Scientist: The target is a bacterial glycosidase: MKLRRFEGNPIITPTKNWWENKFVSNPGATRYNGKIVLLYRAQGGDHISRFGLAVSDDGFNFERFPEPAVDADGVDPYERLGIEDPRITQIGETYYIFYTAASVYSAAEAKVKRVFPDPSRPPWRIRTCLLTTKDFKRFDRHGVVFKDVDTKDSALFSGKIGGKFVLMHRFYPDIHISFSEDLTNWTDYKPFIQVRKESWDSERLGTGAPPIKTEKGWLLLYHGVDQKHVYRLGLVLLDLKDPTKILYRSSEPVFEPVEMYEKEGQFPNVVYSAGWIEQENEFLVYYGAADRVVGVASLDKSQLGF

The starting design is a three-helix minibinder: MTKEEYKKFLRDDPMDKFGMFPKDMAELLEKIYKEELEEVEEFDEEDKELAKEVEEFVELLEEVWEDYKKERK

Structure prediction before any mutation:
């Protein structure tokens, strides 16, 4: 199984707009009003990441907007360094957007916690946060999902399984899974997909795009990072009724850095996906390339041997 | 962890740690803490210690950035 790149990549690049003039990357993707919508991470000269919106009829040619769709909240203690890598899951009329909020401890907190004399407790923190929208014009913030936990790459399953919502997230170095009846209180927090020794995914993992339900199972894209910090994509199939049961996990990466725009950028050798769109015969996989530009690749459904 | 071990830890994977160039993180840290310490009504010894520690950490990140640039080939 291998993804096939669109020849017209990259499809989203920095513009002269102040908030996205350095890097754009790592879009969440969904369908809304018959169009493909990307919510992408963007950085400008102030280094603070924000979310931009892009809209397409065909999934390859995108309309851009002059202002960020979601700005970082400068007074929120968890968003002071920006908002990153959003993942979109639609349930009913609501789009649930799990994202990474980046911050540093305040001066008052840093003194109390003694952050700087202790290199095991760096001055920065990340938190998984939840944002919702019905129209991609008005967004509601719901705050930090896991109190006092450094976690990122959170992806929600599209609906309840066995009466509970299911969320995957990265708790270094593995992908963890959690359950909730109400999207507020999360339980059964445990490791789920683990690194493999001497493999392309041996150093750490993270979720890719949110799972897509198929007749054969929940199809999951994930990323693996090796000891040289190369980011690659792999594929997992999960049981429909028990999302903790792995039916298949690719032994080889399905996607890896090849093009110069994937090898050189803010970070070298990165293909990172936070969004994909199911079509009739293929999946469109949107990805950040070297945290600098956005590309798209296709996964033909005929390649799935299950 | 020694200083050299910590520098290696920071430069090996800045994407997963703070999602930007070490230089950009250094600029943000310096700006943020300078602004917050300037707003302190009664600047004390703990504020002085924090200011010094921030300066030292900013210098550390700048060293990490120089090493990171050498390793991006």
């Amino acid at each position: 199984m291998k993804l096939r790149r669109f020849e017209g990549n990259p499809i989203i690049t920095p513009t002269k707009n102040w908030w996205e003039n350095k890097f754009v990357s790592n879009p969440g993707a969904t369908r809304y009003n018959g169009k493909i919508v990307l919510l992408y991470r963007a950085q400008g000269g102030d280094h603070i990441s924000r979310f931009g919106l892009a809209v397409s009829d065909d999934g390859f040619n995108f309309e851009r907007f002059p202002e960020p769709a979601v700005d970082a909240d400068g007074v929120d203690p968890y968003e002071r360094l920006g908002i990153e890598d959003p993942r979109i899951t639609q349930i009913g009329e609501t789009y649930y957007i799990f994202y990474t909020a980046a911050s540093v401890y305040s001066a008052a907190e840093a003194k109390v916690k003694r952050v700087f004399p202790d290199p095991s407790r760096p001055p920065w923190r990340i938190r998984t946060c939840l944002l919702t929208t019905k129209d991609f014009k008005r967004f509601d913030r719901h705050g930090v999902v896991f109190k006092d936990v450094d976690t990122k790459d959170s992806a929600l399953f599209s609906g309840k399984i066995g009466g509970k919502f299911v969320l995957m997230h990265r708790f270094y170095p593995d992908i963890h899974i959690s359950f909730s009846e109400d999207l507020t209180n999360w339980t059964d927090y445990k490791p789920f997909i683990q690194v493999r020794k001497e493999s392309w995914d041996s150093e750490r993992l993270g979720t890719g795009a949110p799972p897509i339900k198929t007749e054969k199972g929940w199809l999951l894209l994930y990323h693996g990072v090796d000891q040289k910090h190369v980011y690659r994509l792999g594929l997992v199939l999960l049981d429909l009724k028990d999302p903790t049961k792995i039916l298949y996990r690719s032994s080889e990466p399905v996607f890896e850095p090849v093009e110069m725009y994937e090898k050189e950028g803010q970070f070298p050798n990165v293909v990172y996906s936070a969004g994909w769109i199911e079509q009739e015969n293929e999946f469109l996989v949107y990805y950040g390339a070297a945290d600098r530009v956005v590309g798209v690749a296709s996964l033909d459904k005929s390649q799935l041997g299950f | 962890m020694t200083k050299e071990e910590y520098k290696k830890f920071l430069r090996d994977d800045p994407m997963d740690k703070f999602g930007m160039f070490p230089k950009d993180m250094a600029e943000l840290l310096e700006k943020i803490y300078k602004e917050e310490l300037e707003e302190v009504e009664e600047f004390d010894e703990e504020d002085k210690e924090l200011a010094k520690e921030v300066e030292e950490f900013v210098e550390l990140l700048e060293e990490v950035w120089e090493d990171y640039k050498k390793e991006r080939k």

Where does it sit?

Colleague: Its first helix meets the target's Trp124 and a basic patch of Lys152, Arg170 and Arg204. The other helices cover the target's His47, Leu81, Val104, Ala107 and Phe116. Every structure and binding effect here is computed, not measured.

Scientist: Is V54A/F57Q a gain or a loss for binding?

Colleague: Seemingly a large predicted loss, with no reliable placement. In the binder's third helix, Val54 touches the target's Phe116, and Phe57 lies against Phe116, Pro123 and Trp124. A smaller residue and a polar one probably cover this hydrophobic surface poorly.

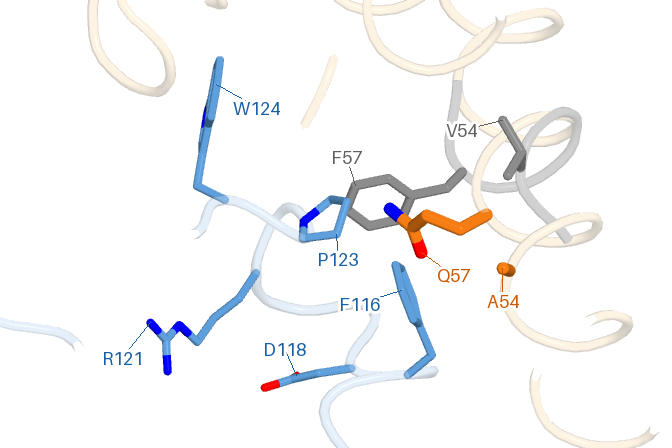
V54A/F57Q beside the target's Phe116, Pro123 and Trp124, with old side chains gray, new ones orange and target residues blue. These views use one predicted model apiece and draw its polar contacts as dashes; some don't hold up in repeat predictions, and the text doesn't count them.

Scientist: How does D16S/E36D compare with the running best, still the starting design?

Colleague: It falls far short in predicted affinity, and its position is uncertain. The binder's Asp16, in the first helix, forms salt bridges with the basic patch, which neutral serine cannot do. Glu36, in the second, pairs with the target's Arg80; aspartate keeps the charge with less reach. Either change could be responsible.

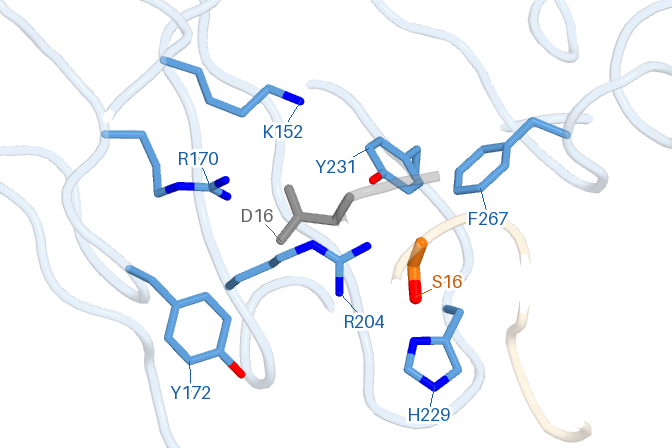
D16S with the target's Lys152, Arg170 and Arg204.

Scientist: Does D16S/D24E leave affinity intact?

Colleague: No, predicted affinity drops sharply. The binder's Ser16 finds no lasting partner. Its Glu24, in the second helix, still touches the target's His47 but loses aspartate's salt bridge to Lys22. Charge pairing suffers at both sites, which may explain the drop.

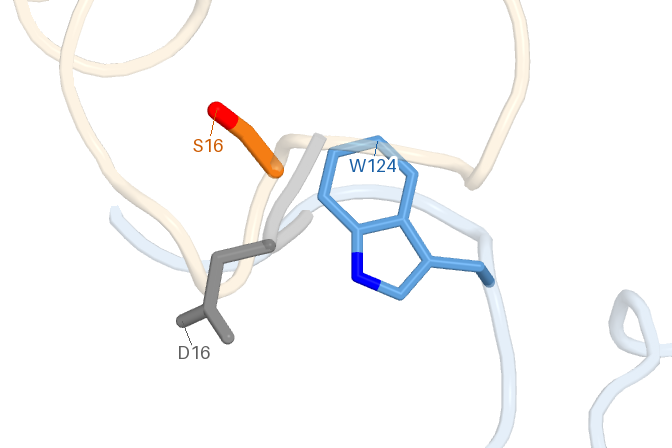
D16S near the target's Trp124, with the old binder laid onto the new pose.

Scientist: Would D12P/M15K raise or lower binding?

Colleague: Most likely lower it greatly, as the prediction finds no dependable fit. The binder's Asp12 touches the target's His229, and its Met15 touches Phe267 and Asp291. Proline may distort the first helix, and lysine may be unwelcome so near the basic patch.

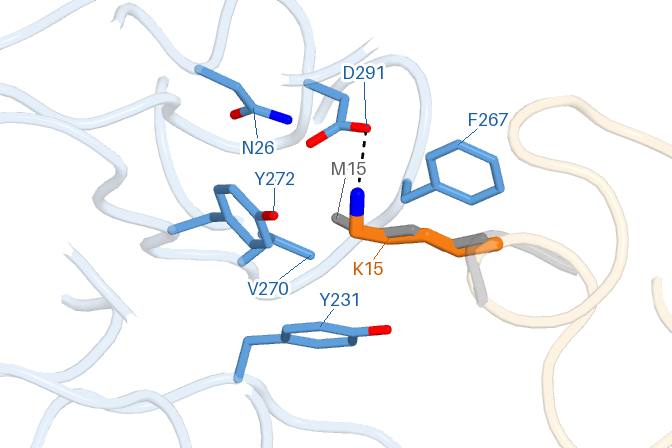
M15K with the target's Tyr231, Phe267 and Asp291.

Scientist: Is G19F/Y33I a gain or a loss?

Colleague: A heavy predicted loss, without a trustworthy pose. The binder's loop residue Gly19 hydrogen-bonds through its backbone to the target's Arg41, where a ring may not fit. Its second-helix Tyr33 bonds to the backbone of the target's Tyr105 and covers Ala107, Ala110 and Phe116. Isoleucine lacks both hydroxyl and reach.

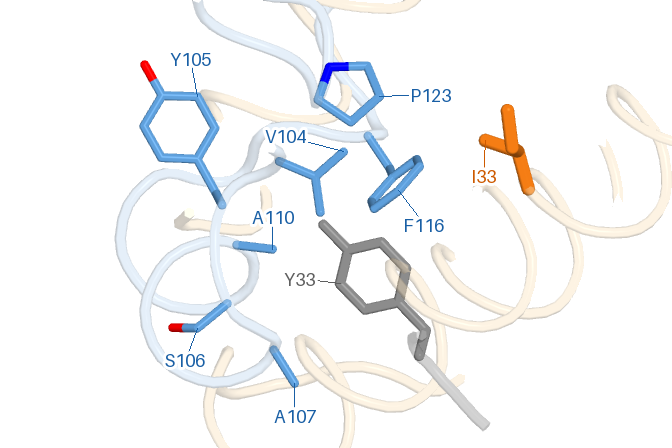
Y33I near the target's Tyr105, Ala107 and Phe116, with the mutant laid onto the earlier design's pose.

Scientist: How does Y6M/Y33I compare with the running best?

Colleague: It is predicted to fall far short. In the binder's first helix, Met6 still touches the target's Pro119 but loses tyrosine's hydrogen bond to that backbone. The binder's Ile33 only grazes the target's Tyr105 and Ala107, and some contacts with Trp124 disappear. Both tyrosines may matter as backbone anchors.

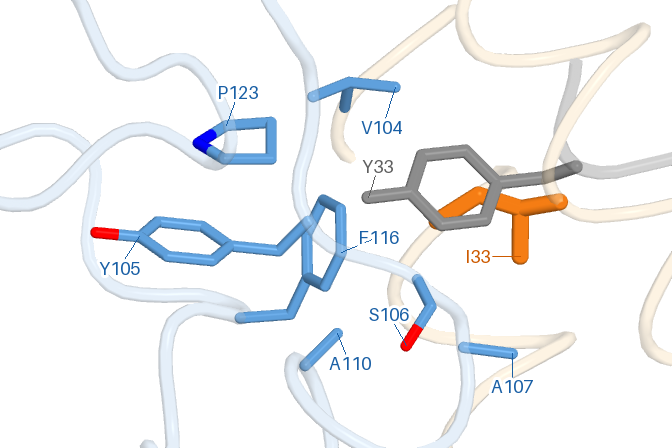
Y33I with the target's Tyr105, Ala107, Ala110 and Phe116.

Scientist: Does M15Q/F21L leave affinity intact?

Colleague: Predicted affinity actually increases, making this the running best. The binder's Gln15 stays against the target's Phe267 and adds hydrogen bonds to Tyr231 and Asp291, so an amide seems to suit this partly polar spot. In the binder's loop, Leu21 keeps phenylalanine's contact with the target's Gln266 and trades Phe23 for Phe267. The credit cannot be divided.

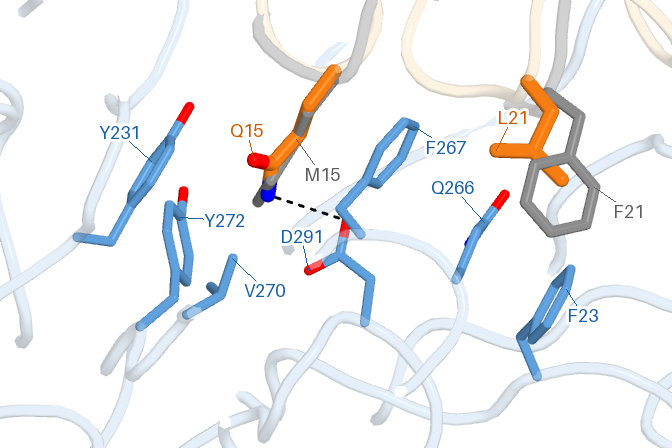
M15Q/F21L with the target's Tyr231, Gln266, Phe267 and Asp291.

Scientist: Would D13P/E53Y raise or lower binding?

Colleague: Lower it substantially, by prediction, leaving no convincing pose. The binder's Asp13 pairs with the target's Arg204 and touches His229, though it also sits near the like-charged Glu203. Proline removes that bridge and may bend the first helix. The binder's third-helix Glu53 rests on the target's Phe116, where tyrosine might be too bulky.

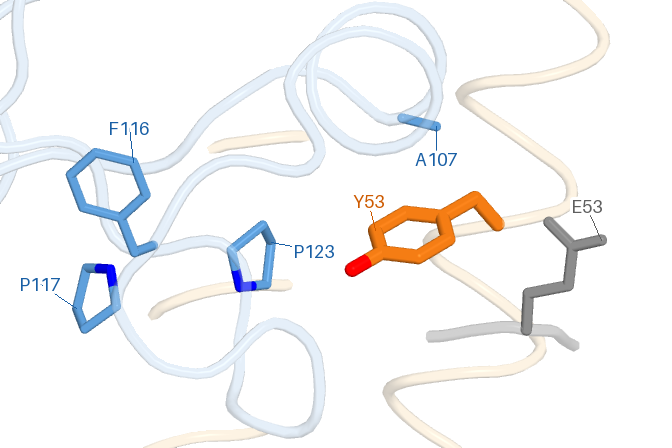
E53Y with the target's Phe116, Pro117 and Pro123.

Scientist: Is D13W/L29M a gain or a loss?

Colleague: Seemingly a loss in modelled binding. The binder's Trp13 leaves the target's Arg204 and His229 for Trp124. In its second helix, Met29 keeps leucine's contact with the target's Val104 and also reaches Phe116 and Pro123. The added hydrophobic contact apparently fails to repay what is lost.

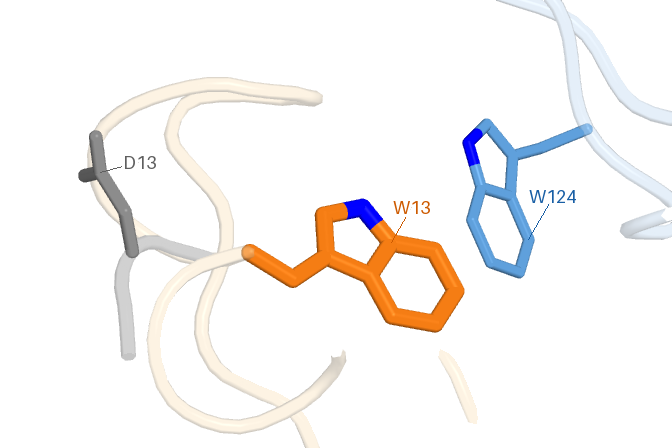
D13W near the target's Trp124, with the old binder laid onto the new pose.

Scientist: How does P14L/E36D compare with the running best?

Colleague: It outperforms it in the prediction and takes its place. Pro14 of the binder touches the target's Phe267, whereas Leu14 meets Trp124. The binder's Asp36 preserves glutamate's salt bridge to the target's Arg80 and hydrogen bond to the Ala107 backbone.

Removing proline may let the first helix resettle: the binder's Phe9 now reaches the target's Pro122, and its Arg11 and Asp12 reach His229, while its Asp13 gives up the Arg204 bridge. Neither change is isolated, but E36D looks tolerable, casting suspicion on D16S in their earlier pairing.

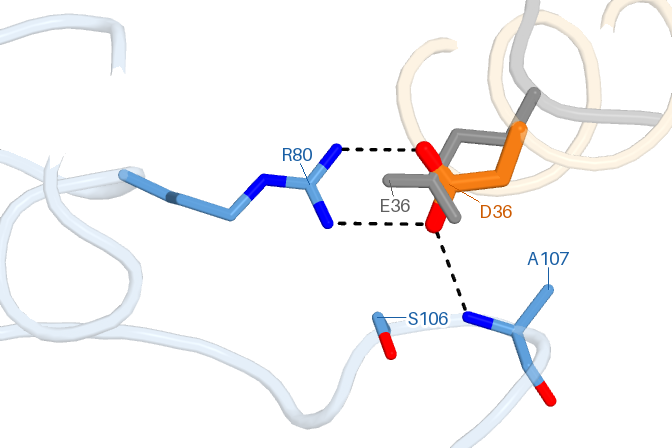
E36D with the target's Arg80, Ser106 and Ala107.

Scientist: Does I32V/L50I leave affinity intact?

Colleague: Yes, predicted affinity is about the same, and the running best stands. In the binder's second helix, Val32 merely brushes the target's Val104, which isoleucine contacts firmly. In the third, Ile50 keeps the target's Lys111 but exchanges Ala107 and Phe116 for Ala110. A new salt bridge from the binder's Asp44 to Lys111 may compensate.

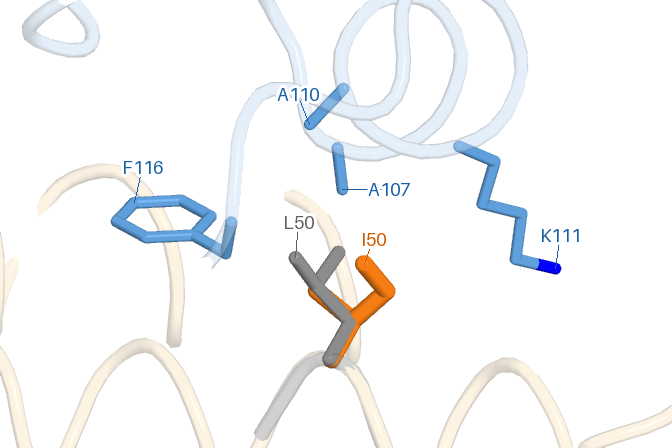
L50I with the target's Ala107, Ala110, Lys111 and Phe116.

Scientist: Would R11M/D13N raise or lower binding?

Colleague: Lower it, the prediction suggests. The binder's Met11 loses arginine's contact with the target's His229. Its Asn13 touches the target's Trp124 without the hydrogen bond that Asp13 now makes there, perhaps because a neutral amide is a weaker acceptor.

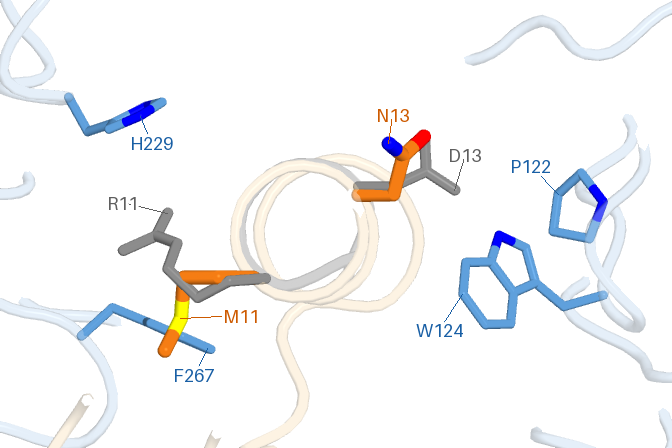
R11M/D13N with the target's Trp124 and His229.

Scientist: Is D16W/Y33M a gain or a loss?

Colleague: A large predicted loss, with no credible placement. Tryptophan at binder position 16 puts uncharged bulk where aspartate pairs with the target's Arg170 and Arg204. Methionine at 33 cannot reproduce tyrosine's bond to the target's Tyr105 backbone. Both changes plausibly hurt.

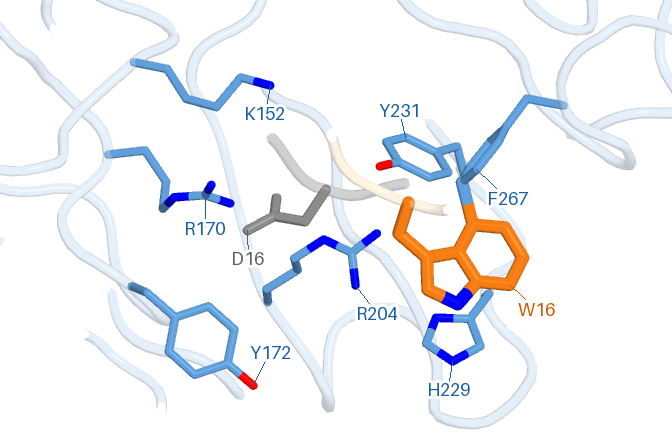
D16W with the target's Lys152, Arg170 and Arg204.

Scientist: How does M25L/F57A compare with the running best?

Colleague: It falls short in computed affinity. In the binder's second helix, Leu25 keeps the target's Trp124 but loses methionine's contact with Leu81. The binder's Ala57 retains only the target's Phe116, leaving Pro123 and Trp124. Both replacements seem too short to span their patches.

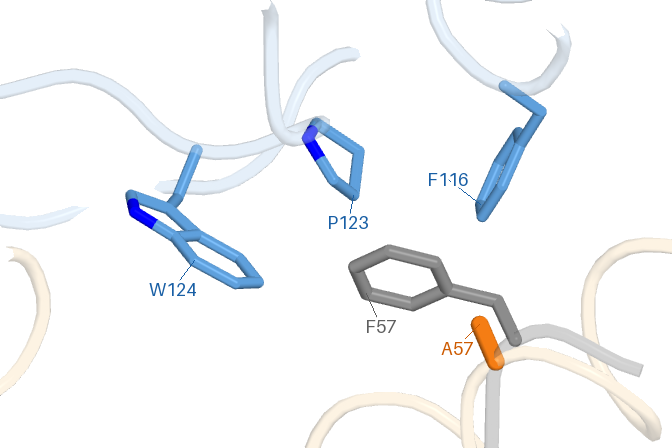
F57A with the target's Phe116, Pro123 and Trp124.

Scientist: Does L37I/F57V leave affinity intact?

Colleague: No, predicted affinity drops. The binder's Ile37, in the second helix, loses leucine's contact with the target's Ala107. Its Val57 touches the target's Phe116 and Pro117 but misses Pro123 and Trp124, suggesting that hydrophobicity without a ring's breadth is insufficient.

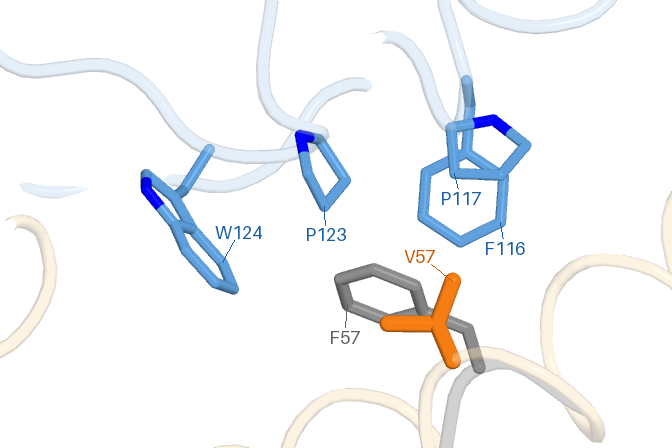
F57V with the target's Phe116, Pro117, Pro123 and Trp124.

Scientist: Which design is best overall?

Colleague: The one carrying P14L/M15Q/F21L/E36D, predicted to bind far better than the start, with a confidently modelled interface: MTKEEYKKFLRDDLQDKFGMLPKDMAELLEKIYKEDLEEVEEFDEEDKELAKEVEEFVELLEEVWEDYKKERK

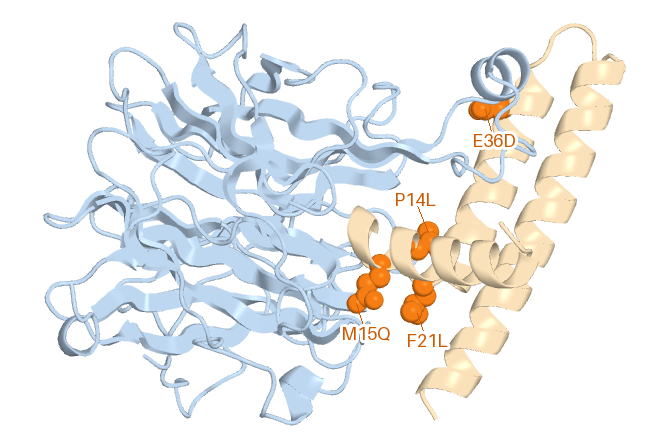
The final complex, with the target pale blue, the binder pale orange and side chains that differ from the start as orange spheres.

Scientist: What does this target want from a binder?

Colleague: Changes come in pairs, so single-position lessons are inferences. The predictions favor acidic side chains facing the target's basic ones: binder Asp16 at Arg170 and Arg204, Asp24 at Lys22, and Asp36 at Arg80. They favor the binder's Tyr33 anchoring to the target's Tyr105 backbone, and its Asp13 bonding to Trp124.

They also favor broad hydrophobic cover of the target's Phe116, Pro123 and Trp124, with the binder's Phe57 spanning them and its Leu14 and Met25 against Trp124. The binder's Gln15 and Leu21 suit the target's Phe267, while binder positions 32 and 50 appear to accept similar aliphatic residues.

On these predictions, avoid removing the binder's charge at 16, replacing the rings at 33 and 57 with smaller side chains, and putting proline at 12 to 14. Lysine at 15 and bulk at 19 are also suspect.